Scientist: The starting design is a nanobody against a PKD domain-containing protein from Algoriphagus, and both chains are numbered sequentially.

The target: MKKLFLSTILSIFFLGFSTSCSEEDKDNFECAVESGKVDLYHDVDSSDPKTINLELRYVGNHTVLDILWDYGDGTSETVSGKETSHTYADAGNYKVTATFIIQEDSNNFCEFELDENVTAAE

The nanobody: QVQLQESGGGLVQAGGSLRLSCAASGSISPLNIMGWYRQAPGKQRELLASITGAGNTNYADSVKDRFTISRDNAKNTVYLQINSLKPEDTAVYYCNSIQFYRGGTREDYWGQGTQVTVSS

Modelled complex:
């Protein structure tokens, strides 16, 4: 099961936009609802068994901002798209973690963390 | 902790331009949003533009044809180019940063502000 960390829905009100409006006052943008709209997918690259292709899938109608990918081998990167690819130096099992932000507007954000176990093969 | 320092404000004639800078230092998260706000006397503070670490931008409709936000990640600095200035643009301009740390911690930082005064 992918772990979805819904930290601090209420603490969103204290960052930079607490002076404008609360999530409940503006609309029905709720981080718990958005969490049901995200999932991670991966496959092994057809030409290289040590390369894992990764995708964050989001079926909602708001903006996915940057994604921080932690590949579980001591490396990480931040990308603006929902897809990335990573080649492992050694075969093995790795836990990939995606940390990302979904934005409704300038004042309403949700932060999520999902992980996925992947296997790089010989 | 993050510290923000704005610069580039001043007195300028209507129709002129300024470039505001906001230098960030300290514990900068790879997931962050930096933005520019302004507040004129007697008015509410308003968001003008924002930019993510990967370069995604957003603009208020009122300024999107005259203002441009950009960033230089090597310097941890965000810029606001403000063109075709009008007396109505007179305000204190504030830099803001929203930092998203691992574990779900979110922290909001503000600079001290820089005055922009547009004379006719």
């Amino acid at each position: 099961m992918k772990k979805l960390f819904l930290s601090t829905i209420l603490s969103i009100f204290f960052l930079g936009f607490s002076t404008s409006c609360s999530e409940e006052d503006k609309d029905n943008f709720e981080c718990a609802v958005e969490s049901g709209k995200v999932d991670l997918y991966h496959d092994v690259d057809s030409s290289d068994p040590k390369t894992i292709n990764l995708e964050l899938r989001y079926v909602g109608n708001h903006t996915v901002l940057d994604i921080l990918w932690d590949y579980g081998d001591g490396t990480s990167e931040t990308v603006s798209g929902k897809e990335t690819s990573h080649t492992y130096a050694d075969a093995g099992n790795y836990k990939v973690t995606a940390t990302f932000i979904i934005q409704e507007d300038s004042n309403n954000f949700c932060e999520f963390e999902l992980d996925e176990n992947v296997t790089a093969a010989e | 902790q993050v510290q923000l320092q704005e610069s580039g404000g001043g007195l300028v004639q209507a129709g002129g331009s300024l470039r505001l800078s906001c230098a960030a230092s300290g514990s900068i998260s790879p997931l962050n949003i930096m933005g520019w706000y302004r507040q004129a006397p007697g008015k509410q503070r308003e968001l003008l533009a924002s930019i993510t670490g990967a370069g995604n931008t957003n603009y208020a409709d009122s300024v999107k044809d005259r203002f441009t936000i950009s960033r230089d990640n090597a310097k941890n600095t965000v810029y606001l180019q403000i063109n075709s200035l009008k007396p109505e643009d007179t305000a204190v301009y504030y830099c803001n940063s929203i930092q998203f740390y691992r574990g779900g911690t979110r922290e909001d930082y503000w600079g001290q502000g820089t005055q922009v005064t547009v004379s006719s």

How does it sit?

Colleague: All structures and outcomes here are computed, not measured, with each effect inferred by comparing scores of predicted interfaces. In CDR1, Pro30 and Leu31 lie against the target's Leu68, while Ile33 reaches its Leu65 and Phe109. CDR2 hydrogen-bonds to the target's Asp66. In CDR3, Ile98 meets the target's Phe109, Phe100 covers its Ile101 and Glu111, and Arg102 pairs with its Asp70.

Scientist: What does the first step, Ala54→Gly + Asn56→Thr + Ile98→Arg, do?

Colleague: It is predicted to weaken binding greatly, leaving no reliable pose. Ala54 loses the methyl beside the target's Ser80, and a charge replaces the hydrocarbon against its Phe109. Asn56 was marginal, but the three effects can't be separated.

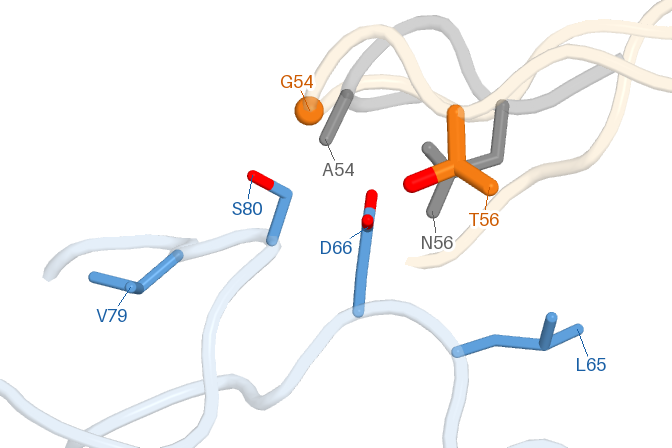
Ala54→Gly and Asn56→Thr near the target's Leu65, Asp66 and Ser80, with old side chains gray, new ones orange and target residues blue. In every panel, a dashed line is a polar contact in that particular model; the description keeps to bonds found in a majority of the models.

Scientist: Back on the starting design, what about Gly53→His in CDR2?

Colleague: That comes out ahead in the prediction and becomes the best design so far. His53 keeps the backbone hydrogen bond to the target's Asp66 and adds a ring against its Thr78, probably filling space glycine left empty. The binder's Pro30 also gains a backbone bond to Thr78.

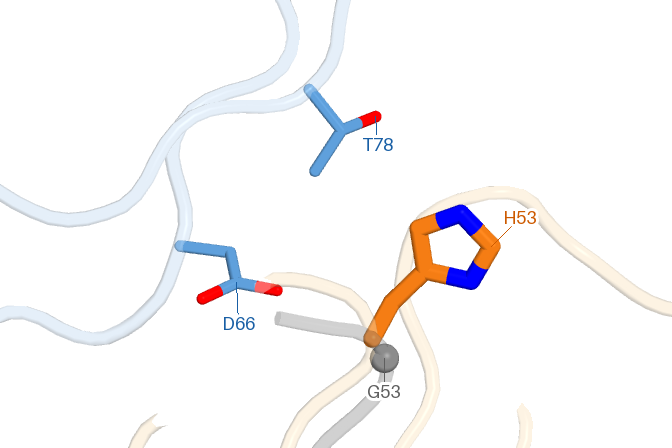
Gly53→His with the target's Asp66 and Thr78.

Scientist: And adding Leu31→Ile + Phe100→Tyr + Arg106→Asn?

Colleague: Predicted affinity rises, so all three are kept. The pose shifts, and Ile31 leaves the target's Asp66, Leu68 and Thr99 for its Ile101. Tyr100 still covers the target's Ile101 and Phe109, adds Leu65, and hydrogen-bonds to Gln103, plausibly through the new hydroxyl. Asn106 bonds to the backbone of the target's Ser106, where arginine used Asn107.

The binder's Ile33 and Ile98 leave Phe109, the latter for Ser106, while its Arg102 and Gly103 engage the target's Glu111. No single mutation can claim the gain.

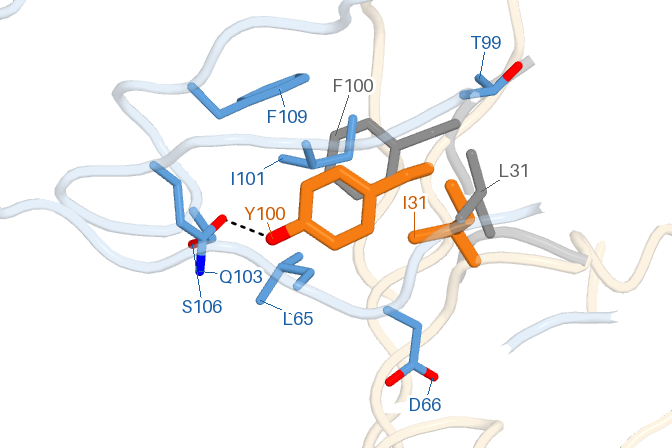
Leu31→Ile and Phe100→Tyr with the target's Leu65, Ile101, Gln103 and Phe109.

Scientist: How does Gly104→Ile in CDR3 fare?

Colleague: It is far inferior by the score. Glycine's backbone hydrogen-bonds to the target's Glu111, whereas isoleucine only grazes that residue, and the binder's Ile98 loses its contact too. The loop may need a shape that glycine adopts most easily.

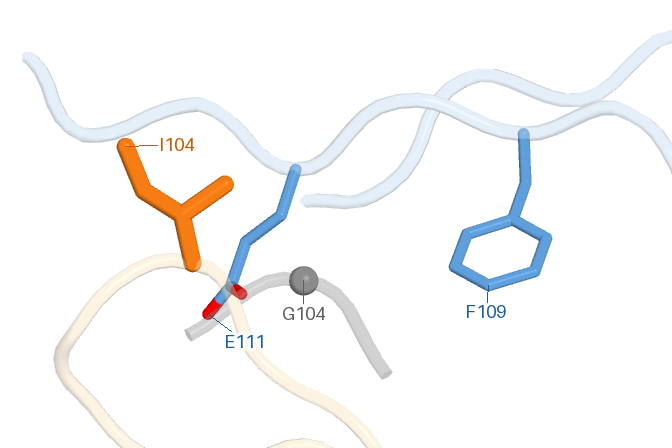
Gly104→Ile with the target's Phe109 and Glu111.

Scientist: What about Thr52→Leu + Thr105→Tyr?

Colleague: The pair is computed to be favorable and joins the best design so far. In CDR2, position 52 trades a hydrogen bond to the target's Asp66 for packing against it. In CDR3, position 105 only brushes the target's Phe109 either way. These contacts don't explain the gain.

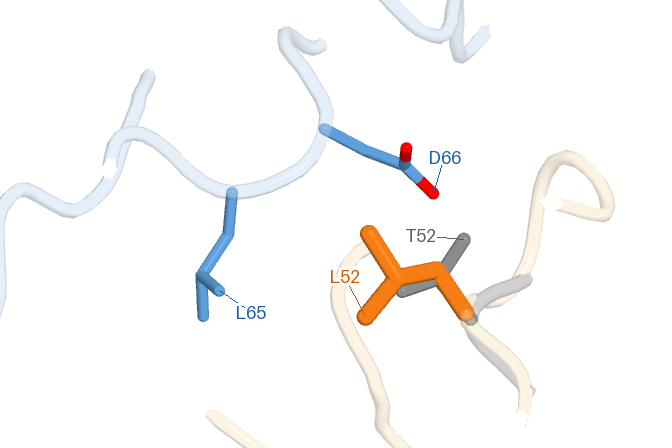
Thr52→Leu by the target's Leu65 and Asp66, with the old binder laid onto the new pose.

Scientist: Next is Leu52→Pro + Asn56→Leu + Tyr100→Glu.

Colleague: Predicted affinity falls sharply, and no confident pose remains. Glutamate replaces the ring covering the target's Leu65, Ile101 and Phe109, likely a poor trade on a hydrophobic patch. Proline could also distort CDR2 beside the target's Asp66, while Asn56 had little contact to lose.

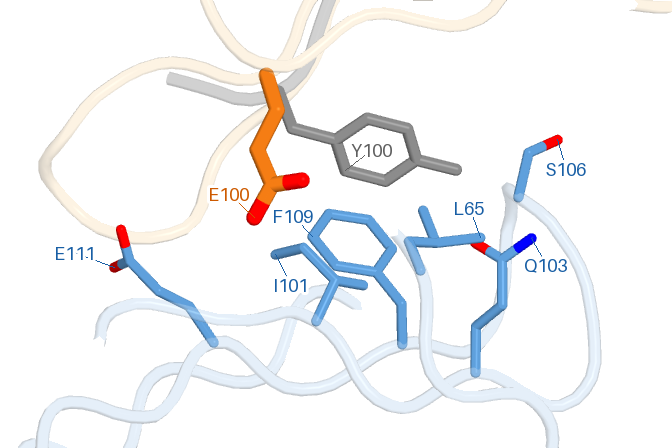
Tyr100→Glu overlaid on the earlier pose, near the target's Leu65, Ile101 and Phe109.

Scientist: And Ile31→Phe + His53→Ser + Gly104→His, one in each loop?

Colleague: That comes out far behind in the prediction, with the placement uncertain. Phenylalanine may be too bulky where Ile31 meets the target's Leu65 and Ile101. Serine gives up the ring against its Thr78, and the glycine at its Glu111 is replaced. Any of these could matter.

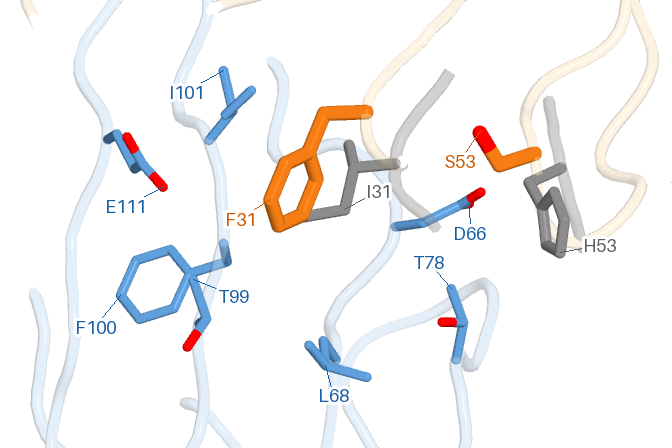
Ile31→Phe and His53→Ser with the target's Asp66, Thr78 and Ile101.

Scientist: What happens with Pro30→Tyr + Ala54→Lys + Gly104→His?

Colleague: Binding is predicted to weaken severely, with no dependable pose. Pro30 rested on the target's Leu68, and Ala54 nestled against its Thr78, Val79 and Ser80, where lysine may not fit. Replacing Gly104 could also account for the loss.

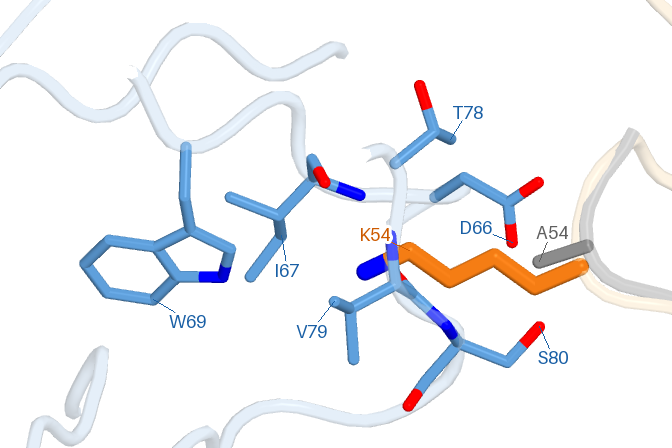
Ala54→Lys superimposed on the earlier pose, beside the target's Thr78, Val79 and Ser80.

Scientist: What about Gly104→Lys alone?

Colleague: It is inferior by the score, though less so than isoleucine. Lysine retains the backbone bond to the target's Glu111 and adds packing on Phe109 and Glu111, but the pose shifts. Extra contact apparently doesn't repay the loss of glycine's flexibility.

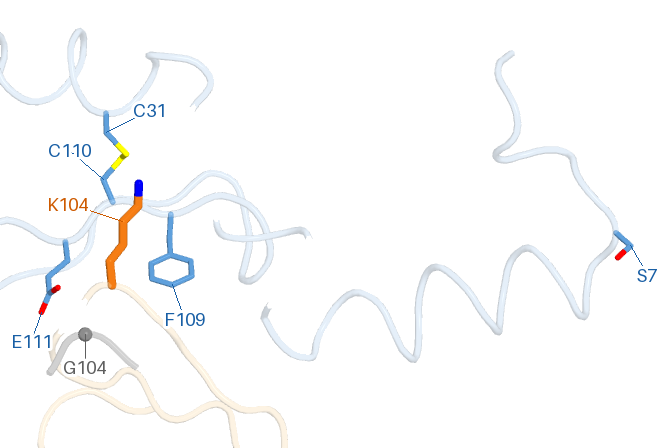
Gly104→Lys with the target's Phe109, Cys110 and Glu111.

Scientist: And Ala54→Ile + Tyr101→Lys?

Colleague: Those are computed to be strongly unfavorable, without a trustworthy pose. Isoleucine may crowd alanine's niche by the target's Val79 and Ser80. The binder's Tyr101 hardly reached the target's Glu111, but its replacement could contribute.

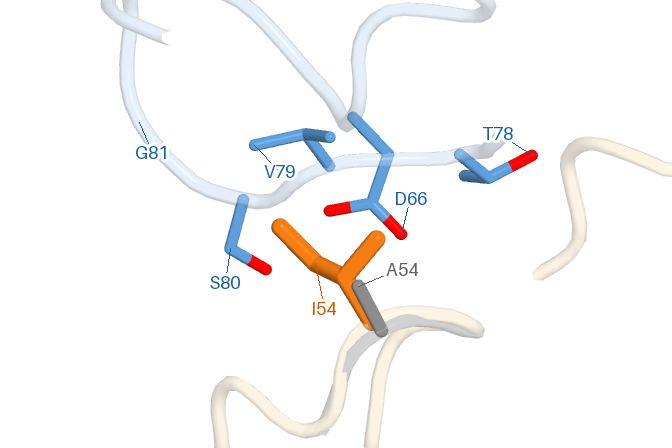
Ala54→Ile placed on the earlier pose, near the target's Asp66, Val79 and Ser80.

Scientist: What does Tyr101→Gly do by itself?

Colleague: Predicted affinity falls. Both residues only skim the target's Glu111, and the binder's Leu52 even gains contact with its Leu65, so the contacts offer no explanation. Tyrosine might help hold CDR3 in shape.

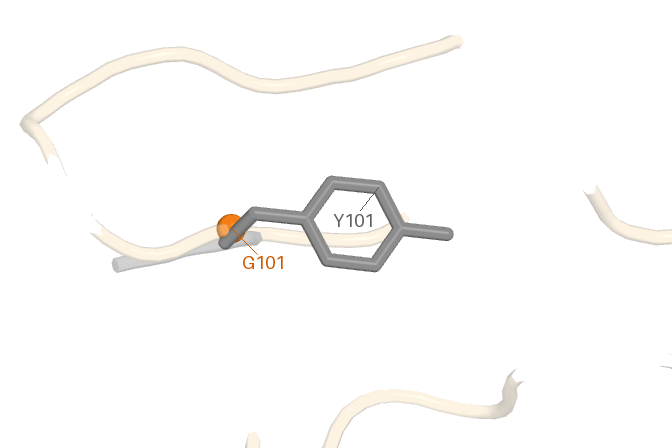
Tyr101→Gly, with no target residue close enough to draw.

Scientist: Then Ile98→Phe + Gly103→Asn + Tyr105→Phe, all in CDR3?

Colleague: The variant is greatly inferior by the score and has no reliable placement. A ring may overfill Ile98's spot against the target's Ser106, and asparagine could disturb Gly103's backbone bond to its Glu111. Position 105 loses a hydroxyl at the interface's edge.

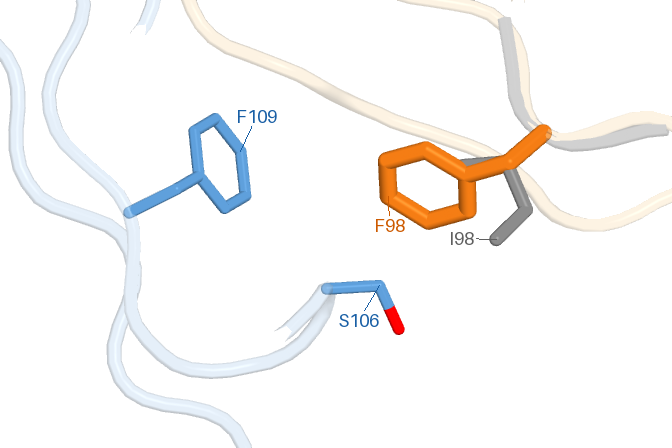
Ile98→Phe overlaid on the earlier pose, with the target's Ser106 and Phe109.

Scientist: How about Gly103→Lys + Asn106→Gln?

Colleague: Together they come out far behind in the prediction, and the pose is uncertain. Lysine might seem suited to the target's Glu111, but glycine made that contact through its backbone. Glutamine's extra carbon may also misalign the bond to the target's Ser106.

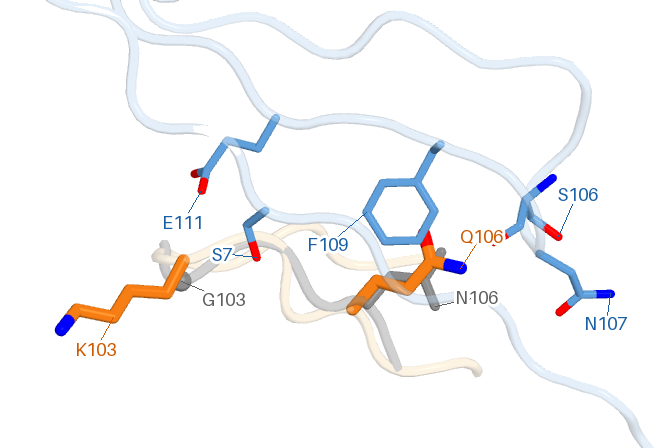
Gly103→Lys and Asn106→Gln set on the earlier pose, near the target's Ser106, Phe109 and Glu111.

Scientist: And Gly55→Thr + Tyr105→Leu + Asn106→Ala?

Colleague: Predicted affinity falls steeply, with no convincing pose. Asn106 bonded to the target's Ser106 and leaned on its Phe109, and alanine offers no amide and little surface. Gly55 and Tyr105 made scant contact, though they could influence loop shape.

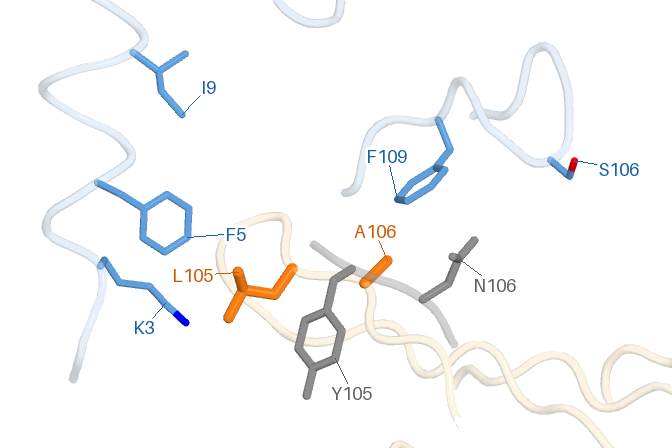
Asn106→Ala and Tyr105→Leu with the target's Ser106 and Phe109.

Scientist: What about Tyr100→Phe + Arg102→Asp?

Colleague: This is predicted to weaken binding greatly, again without a dependable placement. Arg102 formed salt bridges with the target's Glu111 and Glu113, which would likely repel aspartate. Phenylalanine also lacks a hydroxyl to offer the target's Gln103.

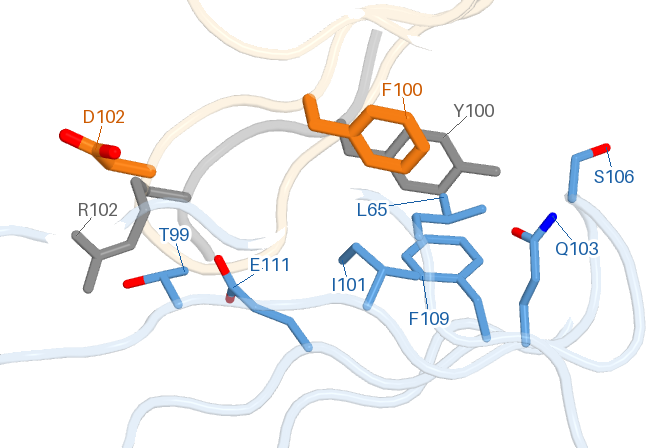
Tyr100→Phe and Arg102→Asp overlaid on the earlier pose, with the target's Ile101, Gln103 and Glu111.

Scientist: And Arg102→Tyr on its own?

Colleague: It is computed to be highly unfavorable, and this one mutation is enough to lose a confident pose. Neutral tyrosine can't form either salt bridge, which suggests the positive charge matters here.

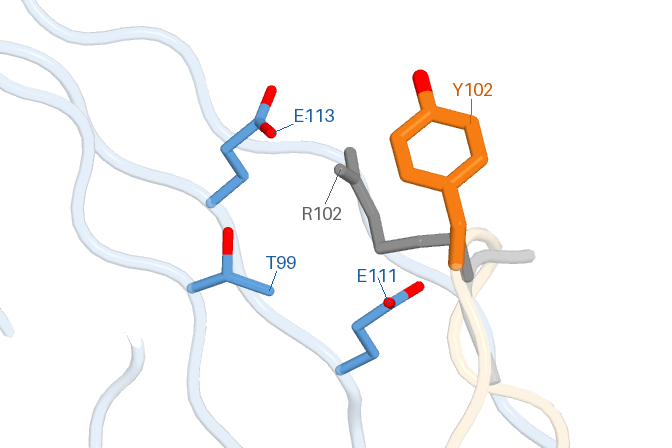
Arg102→Tyr superimposed on the earlier pose, near the target's Glu111 and Glu113.

Scientist: What does Ile98→Leu + Gly104→Met give?

Colleague: It comes out far behind in the prediction, with no secure pose. Leucine changes only the branching beside the target's Ser106. Methionine displaces the glycine bonded to its Glu111, a likelier cause given the other results at that position, though it isn't isolated.

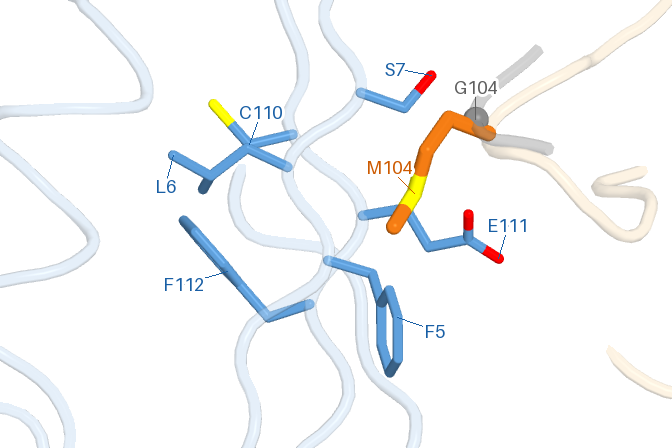
Gly104→Met placed on the earlier pose, by the target's Cys110, Glu111 and Phe112.

Scientist: Which design is best overall?

Colleague: The one carrying Leu31→Ile + Thr52→Leu + Gly53→His + Phe100→Tyr + Thr105→Tyr + Arg106→Asn. It has a confidently predicted interface and is far superior to the start by the score.

Its sequence: QVQLQESGGGLVQAGGSLRLSCAASGSISPINIMGWYRQAPGKQRELLASILHAGNTNYADSVKDRFTISRDNAKNTVYLQINSLKPEDTAVYYCNSIQYYRGGYNEDYWGQGTQVTVSS

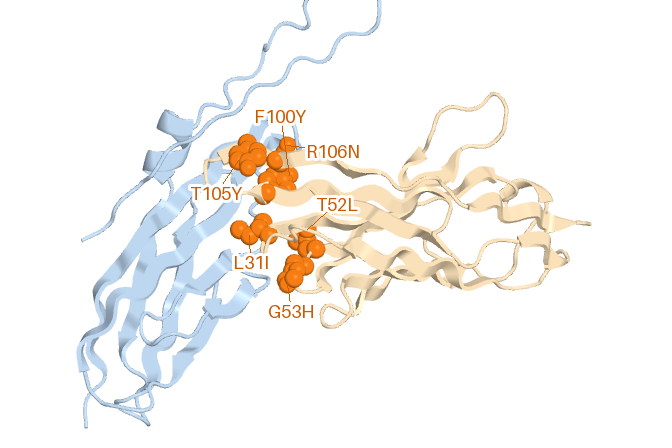
The final complex, with the target pale blue, the binder pale orange and side chains that differ from the start as orange spheres.

Scientist: So what does this target want from a binder?

Colleague: The predictions favor covering its hydrophobic Leu65, Ile101 and Phe109, with Tyr100 spanning all three and bonding to Gln103, helped by aliphatic residues at binder positions 31 and 33. Its acidic Glu111 and Glu113 call for Arg102, followed by glycines at 103 and 104 that bond to Glu111 through their backbones.

Around the target's Asp66 and Thr78, they favor CDR2 backbone bonds, a histidine ring at 53 and a small alanine at 54, with the binder's Pro30 on the target's Leu68. Ile98 and Asn106 hold the target's Ser106 loop.

Single mutations argue against removing Arg102's charge, adding a side chain at 104, or stripping Tyr101 to glycine. Bulk at 54, acid at 100 and replacements at 103 also look unfavorable, though that evidence comes only from combined mutations.